D-lyxose ketol-isomerase is an enzyme that interconverts the sugars D-lyxose and D-xylulose. The site considered here was made mostly of loops, where many charged side chains lay among a few aromatic ones.

Target sequence: MKRSEINKAITEAVNFFNRYSFKLPGFSHWTPIDWESKGSDYDEIRENGLGWDVTDFGSGQFSKKGLLLFTLRNGSQDEDRTSKSYAEKIMVVKEEQVTPYHYHWKKTEDIINRGGGELAIRLYMSDEHDKFSDKSFSASSDGRQIMCDPGELIVLSPGESITLTPKLYHSFWALKGSGDVLVGEVSESNDDSRDNRFYDEGPRFSEVDEDEPKKYLLVNEYK

The starting design was a helical minibinder of 94 residues: MFKGLTNREVIRKFLKLFDEYERAETNLDKRRIITRMMELVGRVEAESEDKNSELYKAARAYYKLKKRYGVSNIDLDVYREGKRIFEKAYREER

Folding the sequences together gives this model.
């Protein structure tokens, strides 16, 4: 991705969050220069991967295959430290902007439509070979168990949610014509650099062409 | 874990990925392989029954290495250090 694309995507996301009155913590606007004055008192942000995460999954086409998210809170992955057991993220999911099929090794998460358009999510259980299973399965949605066929398309309207358990493949996007979606995630604490299994090969973090100065640091750019 | 594989066989999967990394011709391919390595790290940590095994220790050591230098870092020195971690684990695994 180009740095100019990342800077633009974050600026647009801030405006989108403001339209829904979703307030971000102060560190969301810190520039690289601001970070130079931030000492060890802010190590939770660095160590737990809080902040901006923008990826095209190596596609070169962020608007078709990409994701912007902000991690509000997360726990430590260091077994020697006591920390929070949960994480919260907020995303802007654009119309037809696909997050590719992946599952998580250990985290359980709720994906929540917080506003805007309609969120499409397609689900498969994984099989013993990390392929799509052809077996039906159940999922929890808003306090009810629902039965899903392999490759079931779930559409979440604003306020609706679904629980994604470990080894459940999911891909999601905003439905064409419905508008962009404000998507919340509440989960067990994790590290996105290692808790993902992608169905198709591709990088989790994009290579960045520094065509203009950084306005923000990404979670994978802290020192 | 890993569908009937021994810890040594899993360590060999990491070593094969390091060999693929060395042969990779593009930065995109190197980043794809790093993502596969980190995927295996996550699986070892989630599914390991023995946290004292050389496999588990190596996975944790590699995770800490990648966190220190950046998880998307493709530097040759980081690659070489990662490979040494798993080579040692292969020799020491019972």
């Amino acid at each position: 991705m180009k740095r100019s694309e990342i800077n633009k995507a974050i600026t647009e996301a801030v405006n989108f969050f403001n339209r829904y009155s979703f307030k971000l913590p102060g560190f969301s606007h810190w520039t690289p220069i601001d970070w130079e004055s931030k000492g060890s008192d802010y190590d939770e942000i660095r160590e737990n991967g809080l902040g901006w995460d923008v990826t095209d999954f190596g596609s070169g086409q962020f608007s078709k295959k990409g994701l912007l998210l902000f991690t509000l809170r997360n726990g430590s992955q260091d077994e020697d430290r006591t920390s929070k057991s949960y994480a919260e993220k907020i995303m802007v999911v654009k119309e037809e902007q696909v997050t590719p099929y992946h599952y998580h090794w250990k985290k359980t998460e709720d994906i929540i439509n917080r506003g805007g358009g309609e969120l499409a999510i397609r689900l498969y259980m994984s099989d013993e070979h990390d392929k799509f299973s052809d077996k039906s399965f159940s999922a929890s949605s808003d306090g009810r168990q629902i039965m899903c066929d392999p490759g079931e398309l779930i559409v979440l309207s604003p306020g609706e949610s679904i629980t994604l358990t470990p080894k459940l493949y999911h891909s999601f996007w905003a439905l064409k014509g419905s508008g962009d979606v404000l998507v919340g995630e509440v989960s067990e604490s994790n590290d996105d650099s290692r808790d993902n299994r992608f169905y198709d090969e591709g990088p989790r973090f994009s290579e960045v062409d520094e065509d203009e100065p950084k306005k923000y640091l990404l979670v994978n750019e802290y020192k | 874990m890993f569908k009937g594989l021994t810890n040594r066989e899993v360590i060999r999967k990491f070593l094969k990925l390091f060999d693929e990394y060395e042969r990779a011709e593009t930065n995109l391919d190197k980043r794809r392989i790093i993502t596969r390595m980190m995927e295996l790290v996550g699986r070892v940590e989630a599914e390991s029954e023995d946290k004292n095994s050389e496999l588990y220790k190596a996975a944790r050591a590699y995770y800490k290495l990648k966190k220190r230098y950046g998880v998307s870092n493709i530097d040759l020195d980081v690659y070489r250090e990662g490979k040494r971690i798993f080579e040692k684990a292969y020799r020491e695994e019972r």

All structures and outcomes described here were computed, so each statement about binding is a prediction from a modeled interface and not a measurement. The binder met the site mainly with its second helix, supported by its third helix and the following loop.

The first step was E45Y, on helix 2, where the glutamate had packed against the target's R194 and formed a salt bridge with it. Against the starting design, the predicted advantage went to the variant by a wide margin. The tyrosine lay against both R194 and the target's E79, perhaps offering a broad surface to the pair. Binder R60 also traded an unfavorable closeness to R194 for a salt bridge with target D80. E45Y was carried forward.

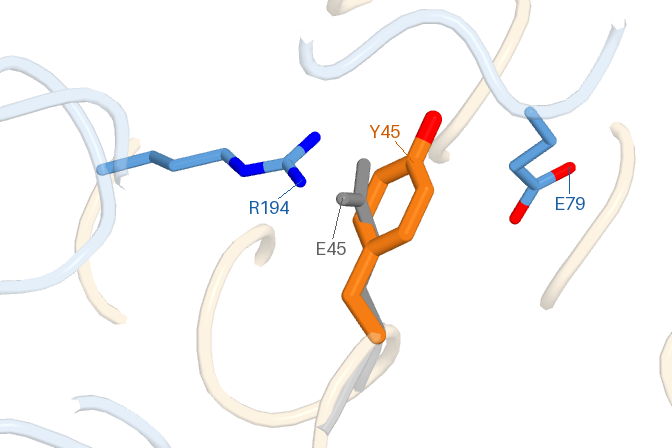
E45Y beside target E79 and R194, with the old side chain gray, the new one orange and the target's residues blue. Throughout, dashed lines are the polar contacts of just the one model drawn; some don't hold up in repeat predictions, and the text doesn't count them.

Next came E39M, also on helix 2. The glutamate had packed and paired with target R197 and hydrogen-bonded to the backbone of F198, while its own backbone bonded to target W105. With E39M applied, binding was presumably much reduced. The variant had no reliable placement on the target, plausibly because methionine could replace neither the charge nor the side-chain hydrogen bond.

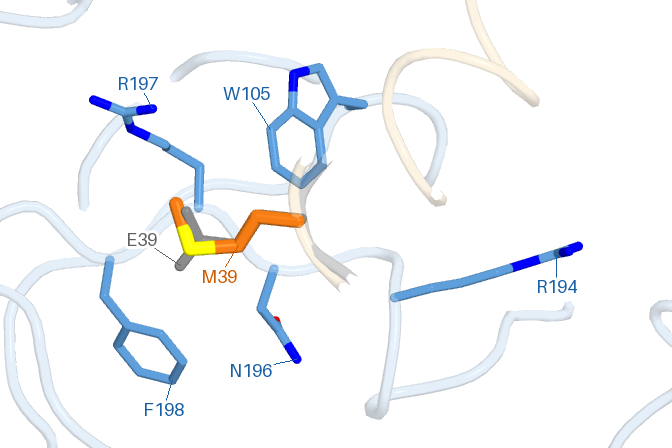
E39M with target W105, R194, N196, R197 and F198.

E39K exchanged the same partner of R197 for lysine. Predicted binding worsened sharply. Again the binder could not be placed with confidence. An amine would be expected to repel the arginine, though the methionine result suggested that losing the carboxylate was damaging enough.

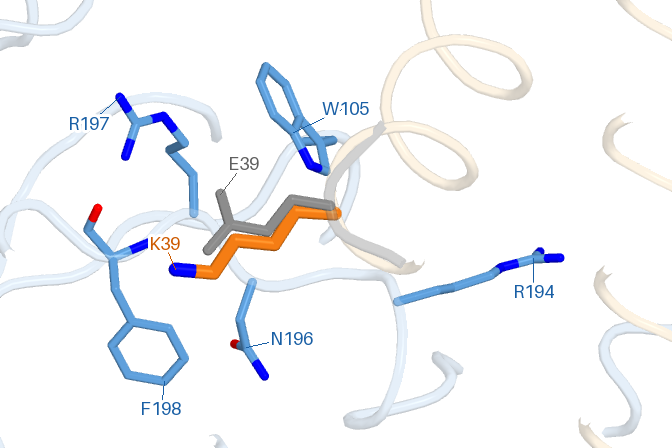
E39K laid onto the earlier design's pose, near target W105, R197 and F198.

The following step combined R31K and K67Q. On helix 2, R31 had packed and paired with target E207; on helix 3, K67 had paired with target D191 and bonded to the backbone of the target's E47. Compared with the best design so far, this binder showed a large predicted loss of affinity. Both new side chains only grazed the target. Contacts had thinned in two places, and the cost could not be assigned to either.

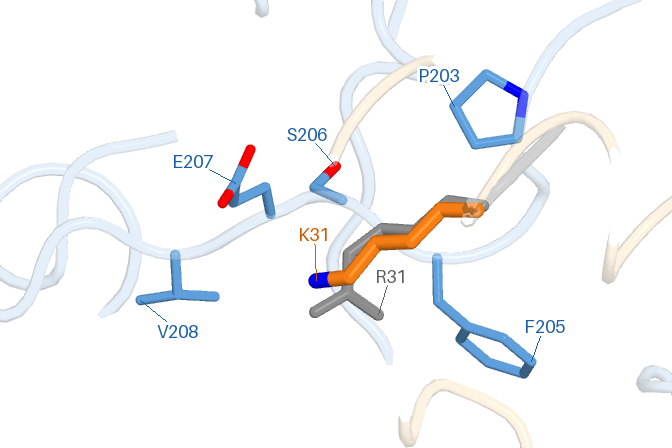
R31K with target P203, F205, S206, E207 and V208.

R31L then replaced that arginine alone, at its contact with E207. The substitution was predicted to benefit binding. Leucine still packed against E207, and binder S72 came to rest on target F205. The salt bridge was evidently dispensable, and a compact nonpolar side chain may have fitted better here. R31L was retained.

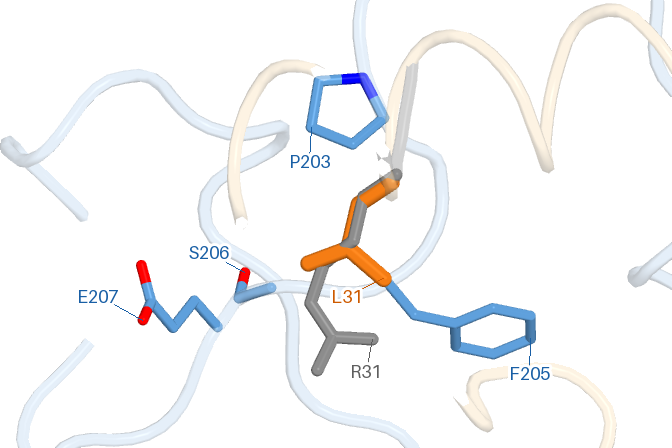
R31L with target P203, F205, S206 and E207.

E47D and Y63F were made together in the binder. Its E47, on helix 2, had paired with target K167, and Y63, on helix 3, had packed against Q77, D191 and R194 and hydrogen-bonded to D191. The pair greatly lowered predicted affinity. The shorter aspartate scarcely reached K167, while phenylalanine stayed on D191 and R194 but had no hydroxyl to bond with. Either loss could have mattered.

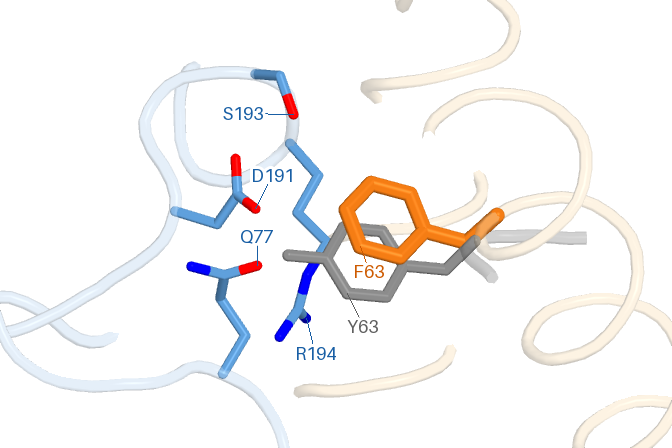
Y63F with target Q77, D191, S193 and R194.

Another step reversed two charges, with E39R at the contact with R197 and R60E on helix 3, where the arginine had paired with target D78 and D80. The computed advantage lay heavily with the best design so far. No dependable bound arrangement emerged. Each substitution presumably confronted a like charge, although the earlier results at position 39 suggested that E39R might have sufficed.

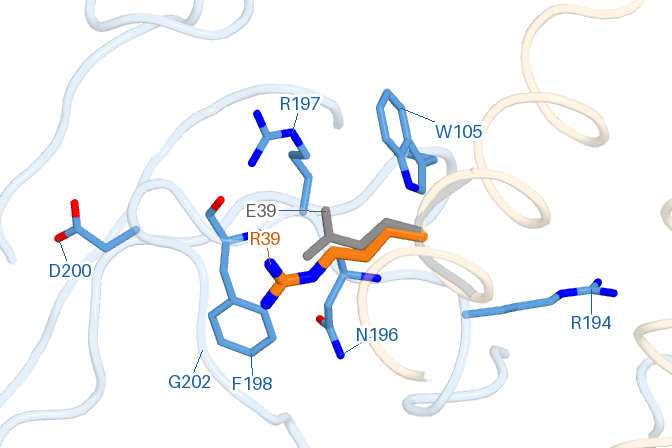
E39R laid onto the earlier design's pose, near target W105, R194, R197 and F198.

R36N removed a helix 2 arginine that had paired with target E201 but also stood close to the positive R197. Binding was presumably maintained. Asparagine made little contact, and binder R32 took over the salt bridge with E201, which may have compensated. With no predicted gain, R36 stayed.

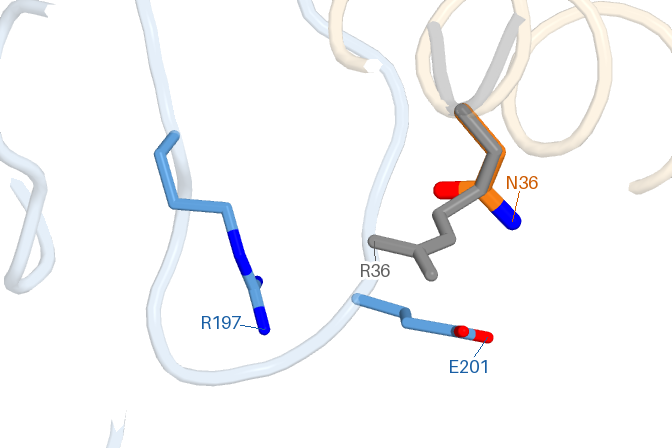
R36N with target R197 and E201.

M38V and K51R followed as a pair. M38, on helix 2, had packed against target S193 and R194, whereas K51, in a loop, had only brushed E79. Predicted binding worsened greatly. R51 paired with E79, but valine no longer reached S193, and binder T35 lost its packing on F198. The shorter, branched valine may have unsettled the seating of the helix, though this step could not separate the two substitutions.

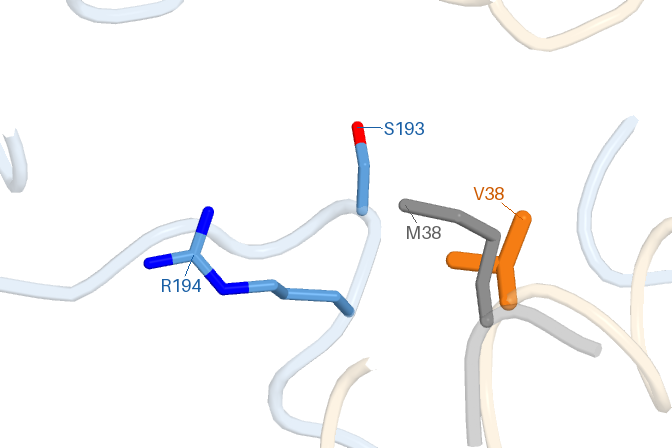
M38V with target S193 and R194.

R32K altered a helix 2 residue that had rested on target G202. The variant showed essentially no change in predicted affinity and was not adopted. Lysine lay against G202 and P203, so either long side chain seemed able to cover this loop. The backbone hydrogen bond from binder E39 to W105 disappeared without evident cost.

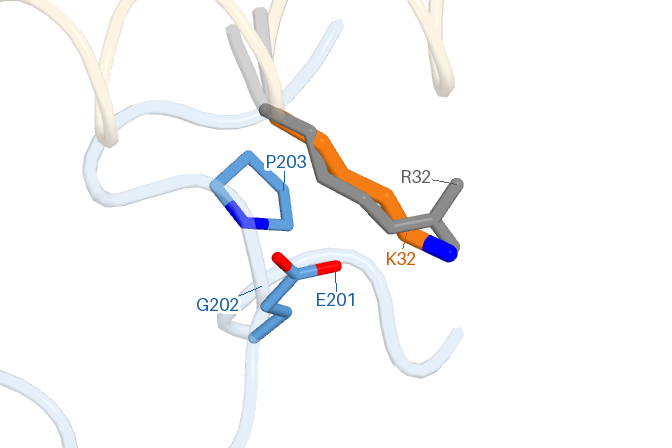
R32K with target E201, G202 and P203.

K51R was then tested alone, at its glancing contact with target E79. It was likely neutral for binding, by prediction, and was left out. The arginine made no lasting contact with the target. This pointed to M38V as the probable source of the loss when the two were combined.

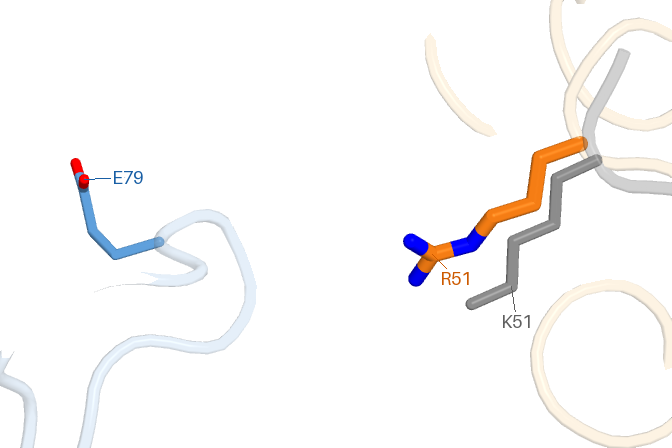
K51R with target E79.

E39Q was paired with Y56R, changing the partner of R197 and a helix 3 tyrosine that had hydrogen-bonded to target E79. Together they lowered predicted affinity. Glutamine kept the hydrogen bonds and packed against N196 and R197, but formed no salt bridge; R56 formed one with E79. Preserved hydrogen bonding may explain why this variant stayed in place when others at position 39 had not. The missing charge was a plausible, but not isolated, cause of the decline.

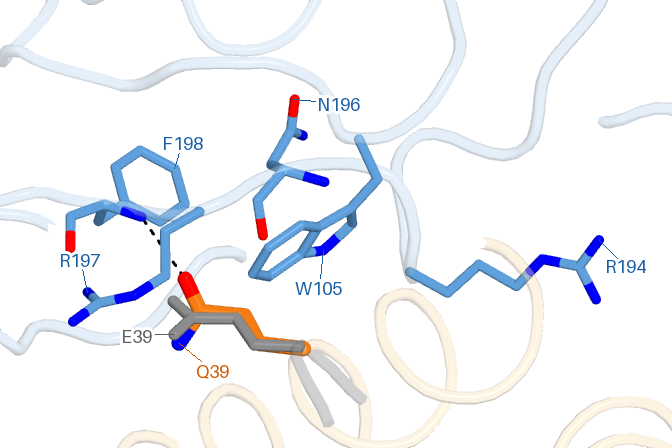
E39Q with target W105, R194, N196, R197 and F198.

N27R replaced a helix 2 asparagine that had packed against target E207 and hydrogen-bonded to it. The predicted advantage remained with the best design so far. Arginine touched E207 but gave neither a hydrogen bond nor a salt bridge, and binder S72 left F205. The short amide apparently had a geometry that opposite charge could not replace.

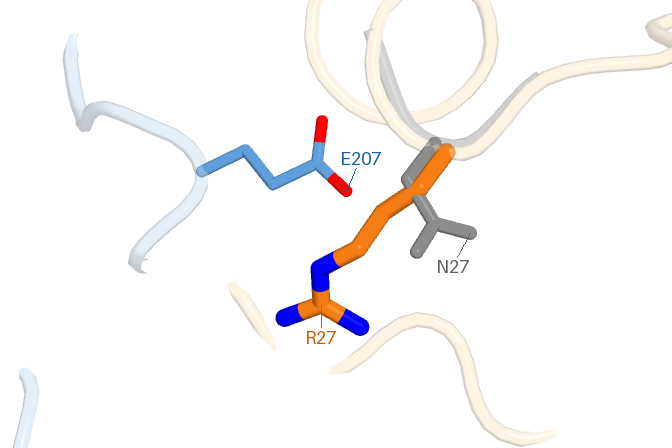
N27R with target E207.

T35Y was combined with Y56R. On helix 2, T35 had packed against target F198 and P203 and bonded to the backbone of R204, while Y56 had bonded to E79. Binding was presumably much reduced. R56 again paired with E79. Y35 lay on P203, R204 and F205 without the hydrogen bond, and binder N27, L28 and R32 all lost packing. The bulky ring may have pushed this end of the helix away, although neither substitution was tested alone.

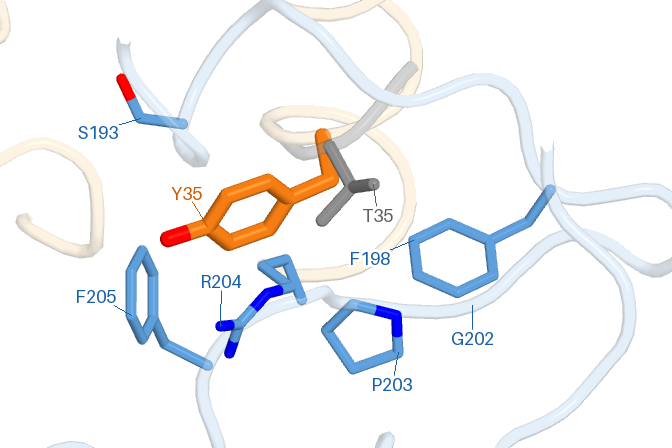
T35Y with target S193, F198, G202, P203, R204 and F205.

L28I changed a helix 2 leucine that had packed against target P203. Predicted binding held, and the leucine stayed. Isoleucine lost that packing and only skimmed E207, suggesting that the contact with P203 contributed little from this position.

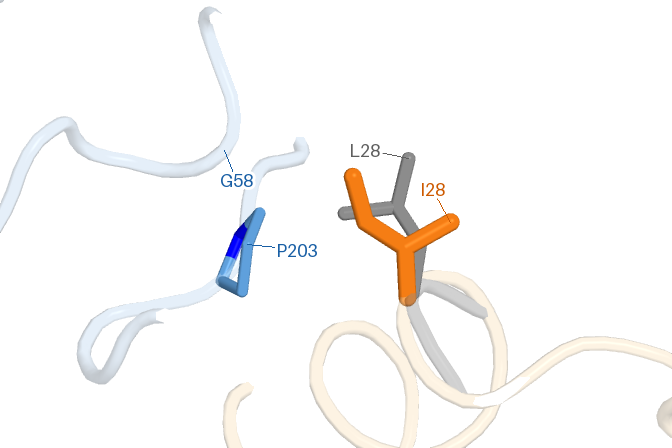
L28I with target G58 and P203.

Y45D and K67R were introduced together. Y45 had rested on R194, and K67 had engaged D191 and the backbone of target E47. The binder showed about the same predicted affinity, and the pair was not kept. D45 formed salt bridges with target K106 and R194 but approached the negative E79; R67 kept the backbone bond and lost D191. Gains and losses may have canceled, and a ring at position 45 was evidently not the only workable choice.

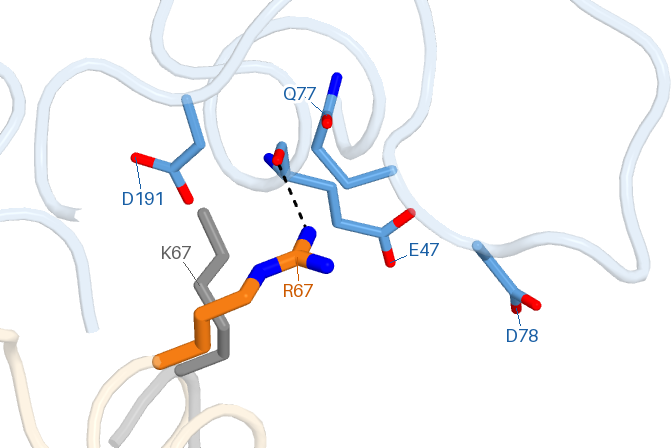
K67R with target E47, Q77, D78 and D191.

K3G and R43M made up the next step. K3, in a loop near the binder's N-terminus, had no persistent target contact, while R43, on helix 2, had packed against target W105 and paired with D130. The combination was predicted to benefit binding, and both substitutions were kept. Methionine stayed on W105 without the salt bridge, and G3 remained out of contact. A flexible nonpolar chain plausibly suited the indole ring, but a contribution from K3G could not be excluded.

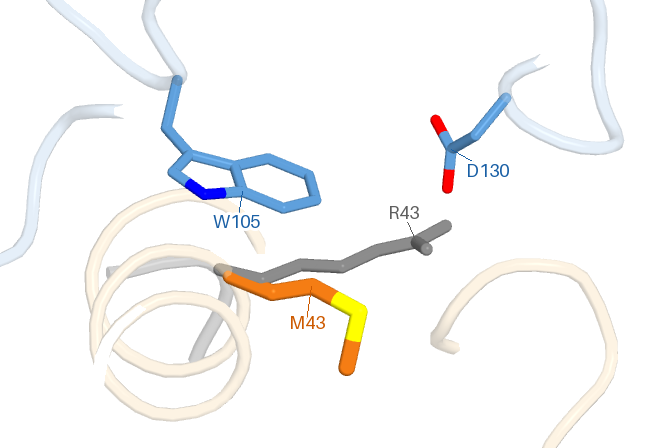
R43M with target W105 and D130.

The best design overall carried K3G, R31L, R43M and E45Y. It was predicted to bind far better than the start, with a confidently modeled interface.

Final sequence: MFGGLTNREVIRKFLKLFDEYERAETNLDKLRIITRMMELVGMVYAESEDKNSELYKAARAYYKLKKRYGVSNIDLDVYREGKRIFEKAYREER

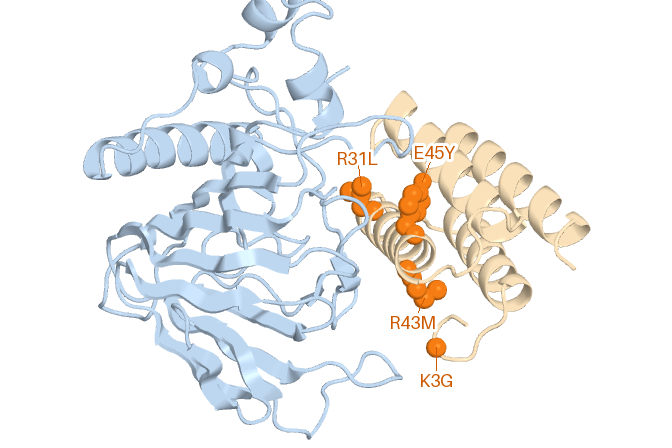
The final complex, with the target pale blue, the binder pale orange and the side chains that differ from the start as orange spheres.

For this target, the predictions favored a binder anchored by glutamate at position 39, facing target R197 and the backbone of F198. Around it they favored packing: tyrosine at 45 and methionine at 38 against R194, leucine at 31 against E207 and, less certainly, methionine at 43 against W105. Asparagine suited position 27. Paired substitutions also argued for keeping the binder's small T35, its E47 opposite K167, and Y63 and K67 opposite D191. Positions 28, 32, 36 and 51 tolerated the changes tried.

The predictions weighed against losing the carboxylate at 39 and against arginine at 27, and probably against bulk at 35 or a shorter side chain at 38. Although the site was highly charged, they did not favor salt bridges for their own sake: every step predicted to improve binding gave one up at a substituted position while preserving packing there.